Scientist: The target is a DUF551 domain-containing protein from Sphaerotilaceae.

Target sequence: MNASNWTATADSLSPTGALVLVAGWNADTPNAELVYRAARLVNDDAATDEAGHAVEVWADDVHMEELTFTPTHWQPIQAPARRPS

Starting minibinder: SLLPRRIVFADPETGSVVTADVQDNRLTLRLENAEGKYVVFSVQPEDPRVRYSPLELVAEVTERVREFRDPAHEPAVRFALRVLPELAERLR

Folding the sequences together gives this model.
């Protein structure tokens, strides 16, 4: 069984705008514990790289606010099966 | 290696903000001007088998900031160059 569906952000990033589960260390928590959030990689109108190109940032799914930690891994979120009725 | 950290420096004189996201073998630095626009510098080794210490990451990003030219971010660049030694001290 493949126990790891995580993709390292260093290897590749999620598609822009896709809802994914991200994981990373949050240094602001006690013991810098590993944290998980539902998030999207989005274009930030305020942000460029040093060459002037647009950059994407990780934003939480609920408020579209930039995460307080930098994700190191991501994986797709699967919708639950709709219950037949 | 250090656990991931986010360290923020704010300059009330110019409205500039410098944010450092420090991870294992990677540093992302954001320089924000008074209008809320920011430029992002990202440093990591090209070869993932190569390990930079946090201090080596700060040294590399410092050189990238020193070479960056954009009049809209000049106060943020000056502020960043002032606080990057303090970042290095915090990562020691």
């Amino acid at each position: 069984m493949n126990a790891s569906n995580w993709t390292a952000t260093a290897d590749s990033l999620s598609p822009t705008g896709a809802l994914v589960l991200v994981a990373g260390w949050n240094a602001d928590t006690p013991n810098a514990e590993l944290v998980y959030r539902a998030a999207r990689l989005v274009n930030d109108d305020a942000a460029t790289d040093e060459a002037g190109h647009a950059v994407e940032v990780w934003a939480d799914d609920v408020h579209m606010e930039e995460l307080t930690f930098t994700p190191t891994h991501w994986q797709p979120i699967q919708a639950p099966a709709r219950r037949p009725s | 290696s250090l656990l991931p950290r986010r360290i923020v420096f704010a300059d009330p004189e110019t409205g500039s903000v410098v944010t450092a996201d420090v991870q294992d073998n990677r540093l992302t630095l954001r320089l924000e001007n008074a209008e809320g626009k920011y430029v992002v510098f990202s440093v990591q080794p090209e070869d993932p088998r190569v390990r930079y210490s946090p201090l080596e990451l700060v040294a590399e990003v410092t050189e990238r900031v020193r070479e960056f030219r954009d009049p809209a971010h000049e106060p943020a660049v000056r502020f960043a160059l002032r606080v990057l030694p303090e970042l290095a001290e915090r990562l020691r």

Colleague: All structures and outcomes here are computed, with each change judged from a predicted interface rather than measured.

Scientist: Tell me if Q23L, G36P and R64E together compromise binding.

Colleague: Yes, predicted binding is compromised, so the starting design remains the running best. In that design, the binder's Gln23 on strand 2 rests against target Thr70, Gly36 on strand 4 grazes target Ala46, and Arg64 on helix 1 forms a salt bridge with target Glu50. The variant has no reliable pose to inspect. Charge reversal beside Glu50 or a proline in a strand could each do harm, but their effects can't be separated.

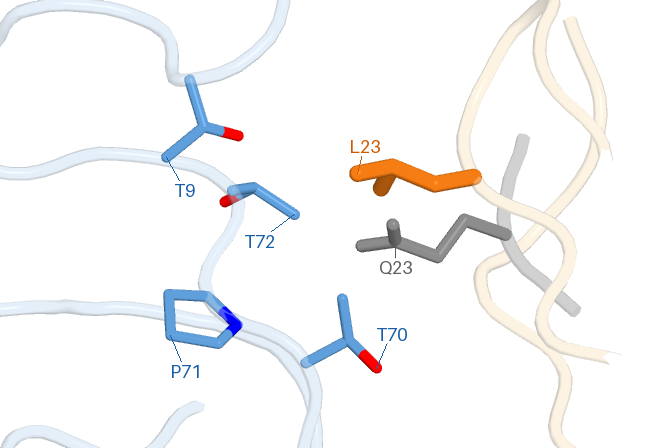
Q23L near target Thr9, Thr70, Pro71 and Thr72, with the old side chain in gray, the new one in orange and target residues in blue. Each close-up shows one of several predicted models, with close polar atoms joined by dashes; the text follows the consensus of the predictions, so the two can differ.

Scientist: Would you expect P4Y to help this binder engage the target?

Colleague: No, modelled engagement seems unaffected, and the change isn't kept. The binder's Pro4, on strand 1, lies against target Trp25. Tyrosine instead meets target Phe69 and Thr70, hydrogen bonding to the latter. Meanwhile, the binder's Leu3 leaves target Ala32 and its Gln23 shifts from Thr70 to Thr72, so gains and losses may cancel.

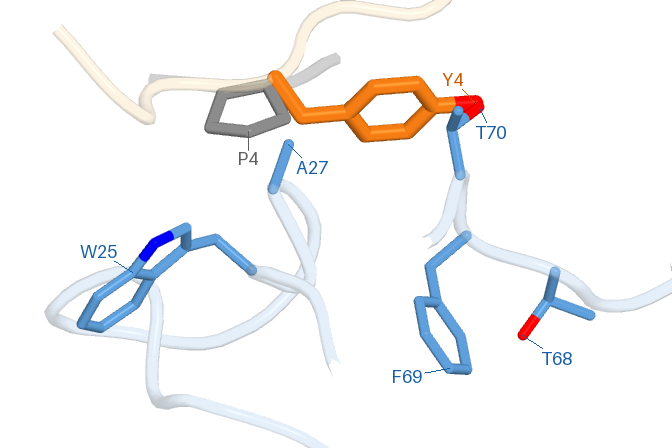
P4Y with target Trp25, Ala27, Thr68, Phe69 and Thr70.

Scientist: Is Y38K an upgrade over the running best for binding?

Colleague: Yes, it's a predicted upgrade and becomes the running best. On binder strand 4, Tyr38 hydrogen bonds to target Asp44 and pairs its backbone with target Ala46 and Thr48. Lysine preserves that pairing and the packing on Ala46 and Ala47, while forming a salt bridge with Asp44. The matched charges probably outweigh the packing lost by the binder's Arg5 and Lys37.

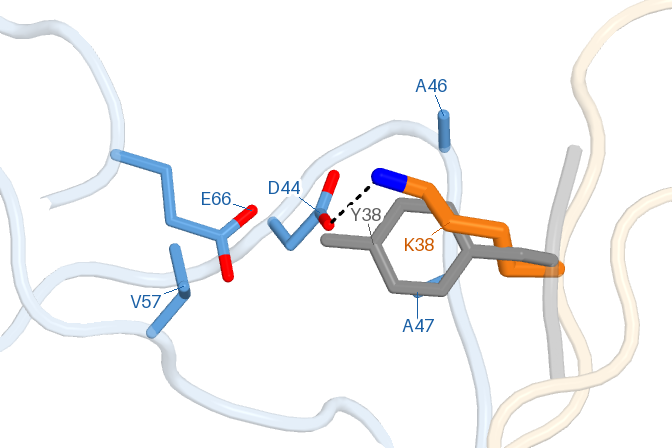
Y38K with target Asp44, Ala46, Ala47, Val57 and Glu66.

Scientist: Tell me if Q44E, Y52L and F68A compromise binding.

Colleague: No, predicted binding is intact, though no better, so we leave them out. All three sit in binder loops. Positions 44 and 52 have no lasting contact with the target before or after. Alanine at 68 gives up the phenylalanine's packing against target Glu50, and the binder's Val39 loses touch with Glu50 too. That packing looks dispensable in this combination.

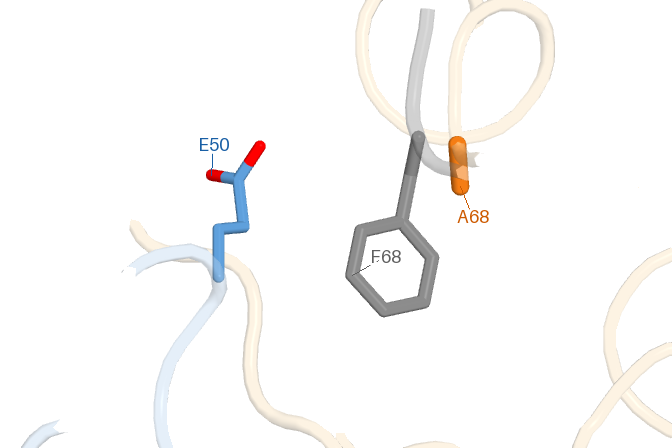
F68A beside target Glu50.

Scientist: Would you expect Q23E with K38I to help engagement?

Colleague: No, the prediction is that they hinder it, and Lys38 stays. Isoleucine at binder position 38 retains the backbone pairing but cannot form the salt bridge with target Asp44, which the binder's Arg30 picks up instead. Glu23 only brushes target Thr70, where glutamine packed. Losing a positive charge and adding a negative one plausibly suits this acidic target poorly, though either change could be responsible.

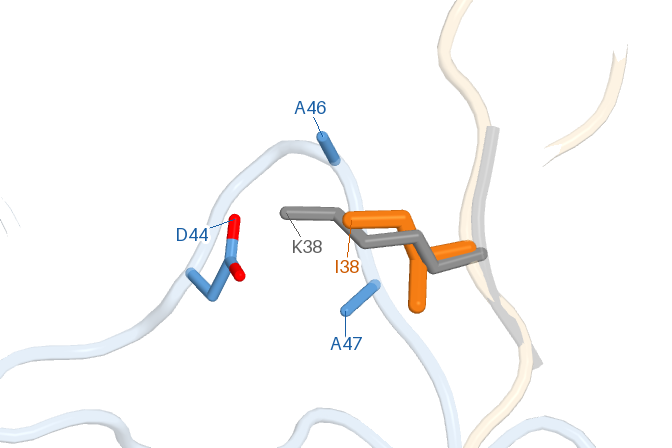
K38I with target Asp44, Ala46 and Ala47.

Scientist: Is R30L an upgrade on the running best?

Colleague: No, it's a computed downgrade and is dropped. Arg30, on binder strand 3, makes a salt bridge with target Glu66, whereas the shorter, uncharged leucine finds no stable partner. Packing also slips at binder positions 23, 38 and 40. Since this is a single change, it's good evidence that the arginine matters, probably through its charge and reach.

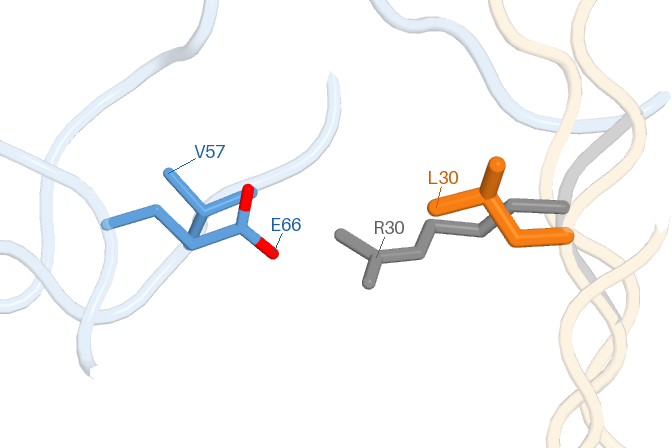
R30L with target Val57 and Glu66.

Scientist: Tell me if L3F and R64Q compromise binding.

Colleague: Yes, modelled binding suffers, so neither is kept. In the running best, the binder's loop residue Leu3 packs against target Trp25, but the bulkier phenylalanine hardly reaches it. Neutral Gln64 likewise only skims target Glu50, where arginine made a salt bridge. Either loss could account for the decline.

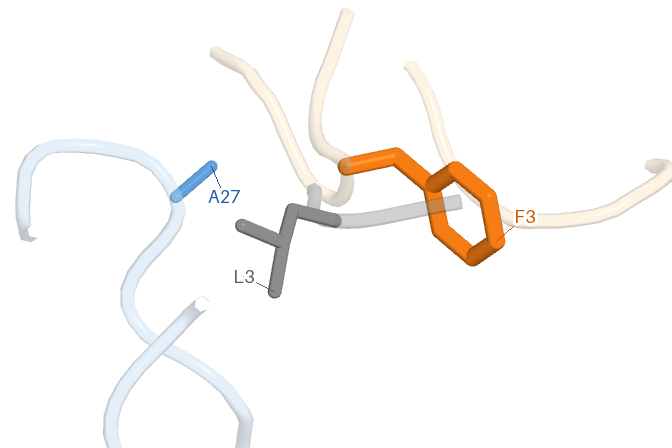
L3F near target Ala27, with the old binder laid onto the new pose.

Scientist: Would you expect P4Y, S42R and R69P together to help?

Colleague: Yes, they're predicted to help, and this variant becomes the running best. The binder's Pro4 lies against target Thr72 in the Lys38 design. Tyr4 now nestles among target Gly24, Trp25, Asn26, Phe69 and Thr70, with backbone hydrogen bonds to Trp25 and Ala27. Unlike proline, it has a backbone NH to donate. Nearby, the binder's Leu2 gains contact with target Thr72 and His73, and its Arg5 forms a salt bridge with target Asp28.

Scientist: But P4Y alone made no difference earlier.

Colleague: That was before Lys38, and without these two companions. Arg42, on binder strand 4, lightly touches target Asp49, Glu50 and Val55, where serine had no steady contact. Loop position 69 stays clear of the target either way. They may assist through charge or loop shape, but the credit belongs to the combination.

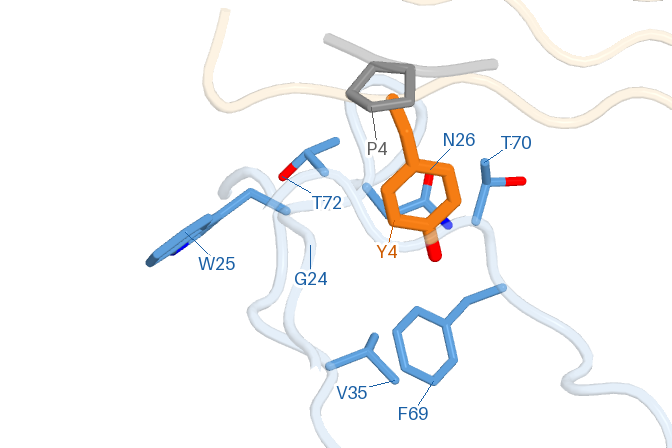
P4Y with target Gly24, Trp25, Asn26, Val35, Phe69, Thr70 and Thr72.

Scientist: Is the set D21N, V40F and R64K an upgrade?

Colleague: No, it's a large predicted downgrade, and we discard it. The local contacts don't explain why. The binder's Asn21, on strand 2, holds target Thr70 as aspartate did, and Lys64 still pairs with target Glu50. Phe40 keeps strand 4's backbone bonds and extends its packing from target Val55 to Ala47 and Val57. Elsewhere, though, the binder's Arg6 loses its salt bridge with target Glu66 and its hydrogen bond to the Leu67 backbone. The larger ring might be shifting the fit, but it isn't tested alone.

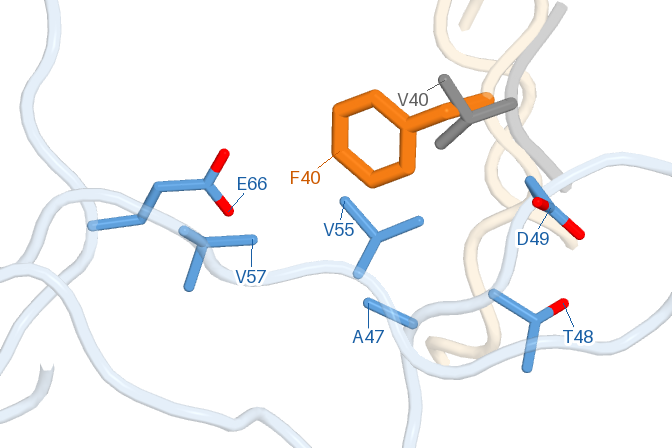
V40F with target Ala47, Thr48, Asp49, Val55, Val57 and Glu66.

Scientist: Tell me if L2Y and Q23T compromise binding.

Colleague: They don't; they strengthen predicted binding, and both join the running best. In the binder's N-terminal loop, Tyr2 keeps leucine's packing on target Trp25 and its backbone bond to Thr72. It gives up His73 but adds a backbone hydrogen bond with Trp25. The binder's Thr23 still rests on Thr72, without glutamine's hydrogen bond to target Thr9. Firmer backbone pairing is a plausible reason, and threonine also suits a strand well.

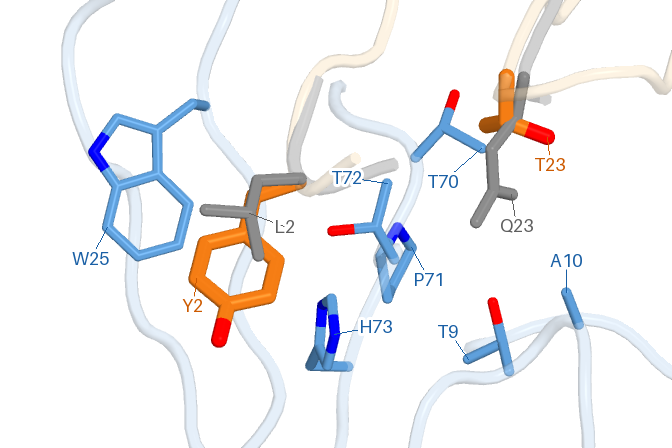
L2Y and Q23T with target Thr9, Ala10, Trp25, Thr70, Pro71, Thr72 and His73.

Scientist: Would you expect Y2A and Y4L to help engagement?

Colleague: No, they should hinder it severely, according to the prediction, so both tyrosines stay. The binder's Ala2 loses hold of target Trp25 and Thr72. Leu4 retains only the packing on target Thr70, and the backbone bonds to Trp25 and Ala27 disappear. These smaller residues have the same backbone groups, which suggests that one or both rings hold the chain in position to pair.

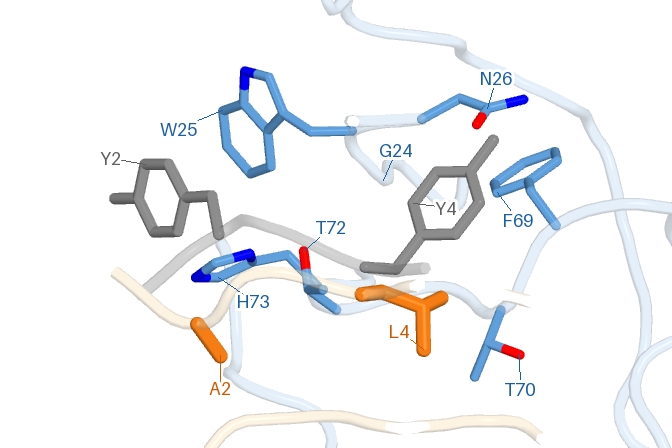
Y4L and Y2A with target Gly24, Trp25, Asn26, Phe69, Thr70, Thr72 and His73.

Scientist: Is R5K with R64L an upgrade?

Colleague: No, it's a steep downgrade in the prediction, and the running best stands. Lys5, on binder strand 1, preserves arginine's salt bridge with target Asp28 and adds packing on Ala27. Leu64 cannot pair with target Glu50 and makes only glancing contact, while the binder's Val40 loses its backbone bond to that same residue. That makes position 64 the likelier cause, although the two changes aren't separated.

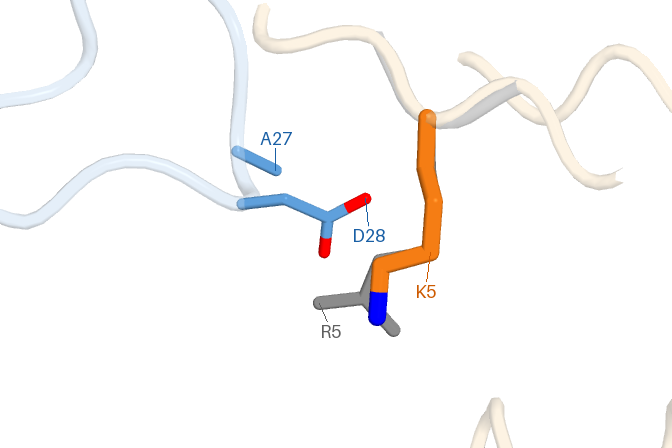
R5K with target Ala27 and Asp28.

Scientist: Tell me if R26L compromises binding.

Colleague: No, computed binding holds about level, and the change isn't adopted. Arg26, on binder strand 3, only grazes target Thr9 and Ala10, and leucine has no persistent contact. This arginine has no salt bridge with the target to lose, which may explain the tolerance. The backbone bond between binder Val40 and target Glu50 vanishes here too, so losing it needn't be costly.

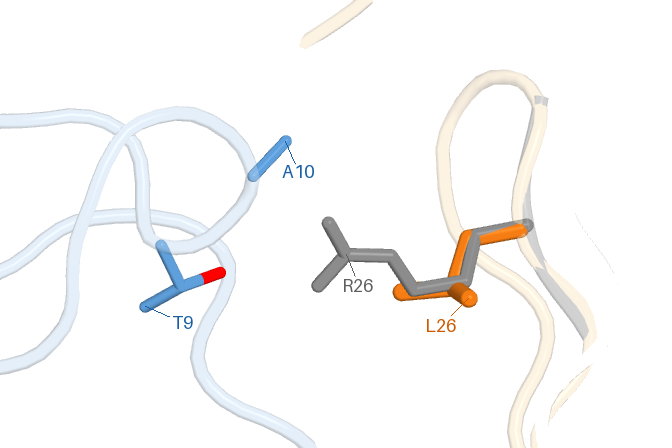
R26L near target Thr9 and Ala10.

Scientist: Would you expect Y4L with R30Y to help?

Colleague: No, predicted engagement is far poorer, and neither carries forward. The variant replaces both the binder's ring beside target Trp25 and Phe69 and the arginine that pairs with target Glu66. No trustworthy pose emerges, so I can't describe new contacts. The result fits the earlier setbacks at these positions without telling us which matters more.

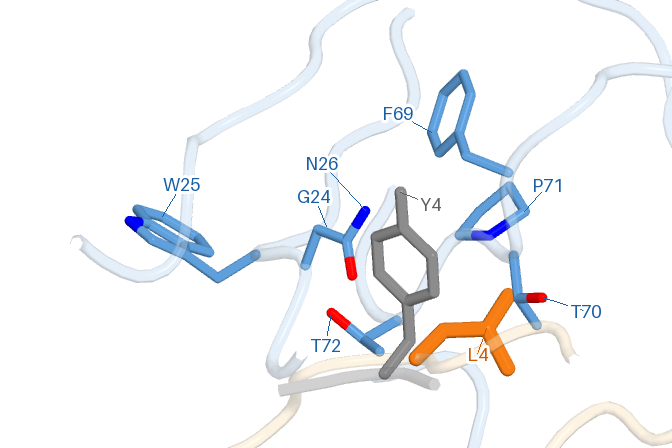
Y4L with target Gly24, Trp25, Asn26, Phe69, Thr70, Pro71 and Thr72, the variant laid onto the earlier design's pose.

Scientist: Are Y4H and F41Y an upgrade over the running best?

Colleague: No, they're a major predicted downgrade and are set aside. Histidine offers a smaller, more polar ring at binder position 4. On strand 4, F41Y adds a hydroxyl to a ring that packs against target Glu50. Again the placement is too uncertain to read contacts from. An aromatic ring at position 4 may not be enough, but Tyr41 could share the blame.

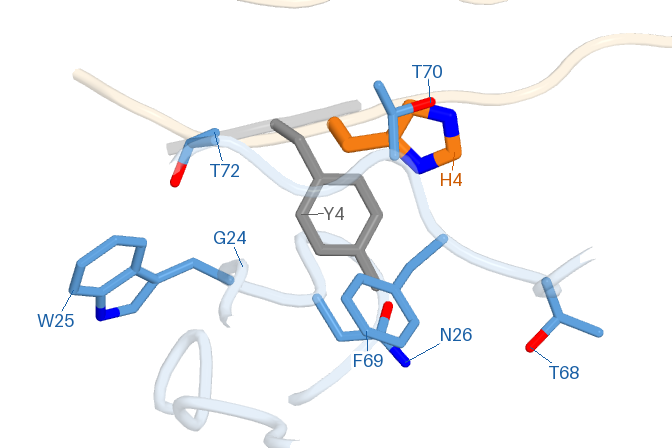
Y4H with target Gly24, Trp25, Asn26, Thr68, Phe69, Thr70 and Thr72.

Scientist: Tell me if Y4Q, T23S and V39Y compromise binding.

Colleague: Yes, modelled binding is badly compromised, so nothing is kept. The binder's Gln4 lies against target Thr70 and Thr72, without tyrosine's backbone bonds to Trp25 and Ala27. Ser23, lacking threonine's methyl group, loses Thr72. On binder strand 4, Tyr39 touches target Asp49 as well as the Glu50 that valine contacted, and Arg42 gains a salt bridge with Asp49. Those additions apparently can't offset the losses.

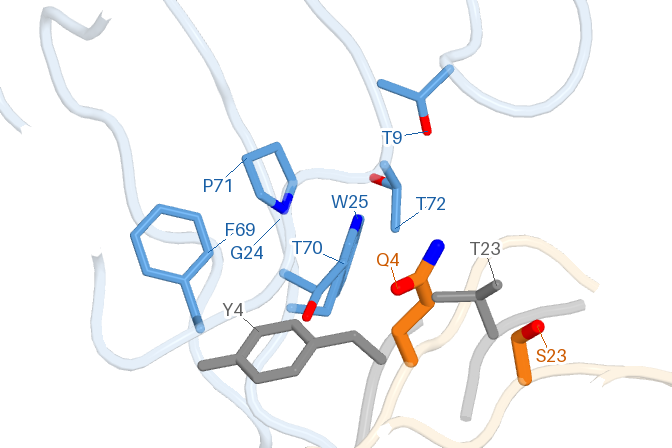
Y4Q and T23S with target Thr9, Gly24, Trp25, Phe69, Thr70, Pro71 and Thr72.

Scientist: Would you expect Y4E to help the binder engage?

Colleague: No, it's predicted to hinder engagement greatly, and Tyr4 stays. Glutamate touches only target Thr72, abandoning the site between Trp25 and Phe69 along with the backbone pairing. The binder's Tyr2, Leu3 and Arg5 each lose a contact too. This change isolates position 4. Together with the leucine, histidine and glutamine variants, it suggests that tyrosine's broad ring anchors the whole N-terminal segment.

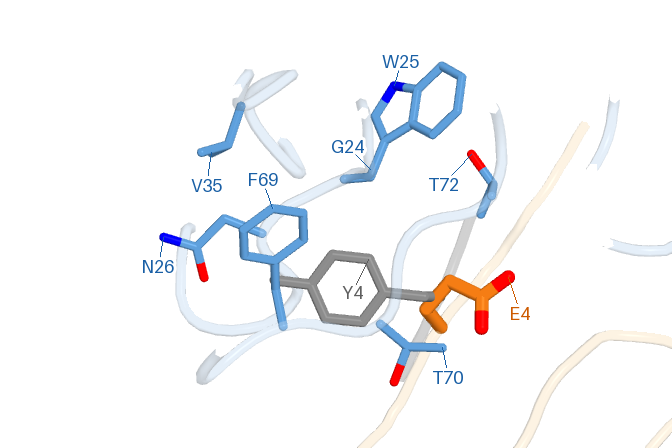
Y4E with target Gly24, Trp25, Asn26, Val35, Phe69, Thr70 and Thr72.

Scientist: Which design is best overall?

Colleague: The one carrying L2Y, P4Y, Q23T, Y38K, S42R and R69P. It has a confidently predicted interface and ranks far above the start.

Its sequence is: SYLYRRIVFADPETGSVVTADVTDNRLTLRLENAEGKKVVFRVQPEDPRVRYSPLELVAEVTERVREFPDPAHEPAVRFALRVLPELAERLR

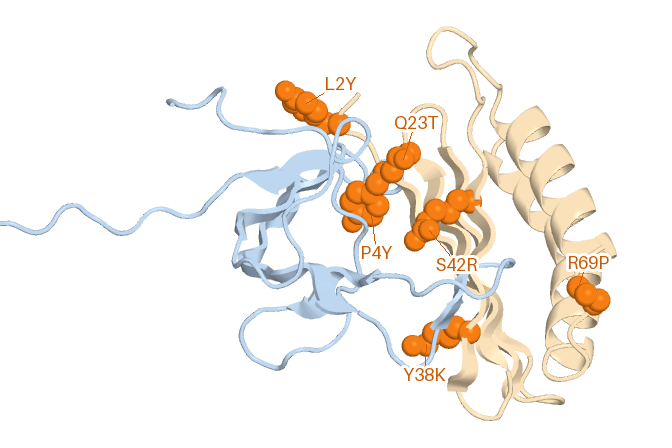
The whole final complex, with the target in pale blue, the binder in pale orange and side chains that differ from the start as orange spheres.

Scientist: What does this target want from a binder?

Colleague: The predictions favor two stretches of backbone pairing. At the binder's N-terminus, Tyr2 and Tyr4 pair with the target around Trp25 and Ala27, with Tyr4 also packing against Phe69 and Thr70. On binder strand 4, Lys38 and Val40 pair along target Ala46, Thr48 and Glu50.

Around those, they favor long, positive side chains facing the target's acids: Lys38 for Asp44, Arg30 and Arg6 for Glu66, Arg5 for Asp28 and Arg64 for Glu50. Single changes support Lys38 and Arg30, while the others rest on contacts or combined changes. The binder's Asp21 and Thr23 add compact polar contacts at target Thr70 and Thr72, and positions 26, 44, 52 and 68 appear tolerant.

Above all, the predictions argue against replacing the binder's Tyr4 with something smaller or acidic, and against removing the positive charges that meet the target's acids. Extra bulk at binder positions 3, 39 or 40 also deserves caution, since it appears only in variants that fare worse, even when it adds contacts.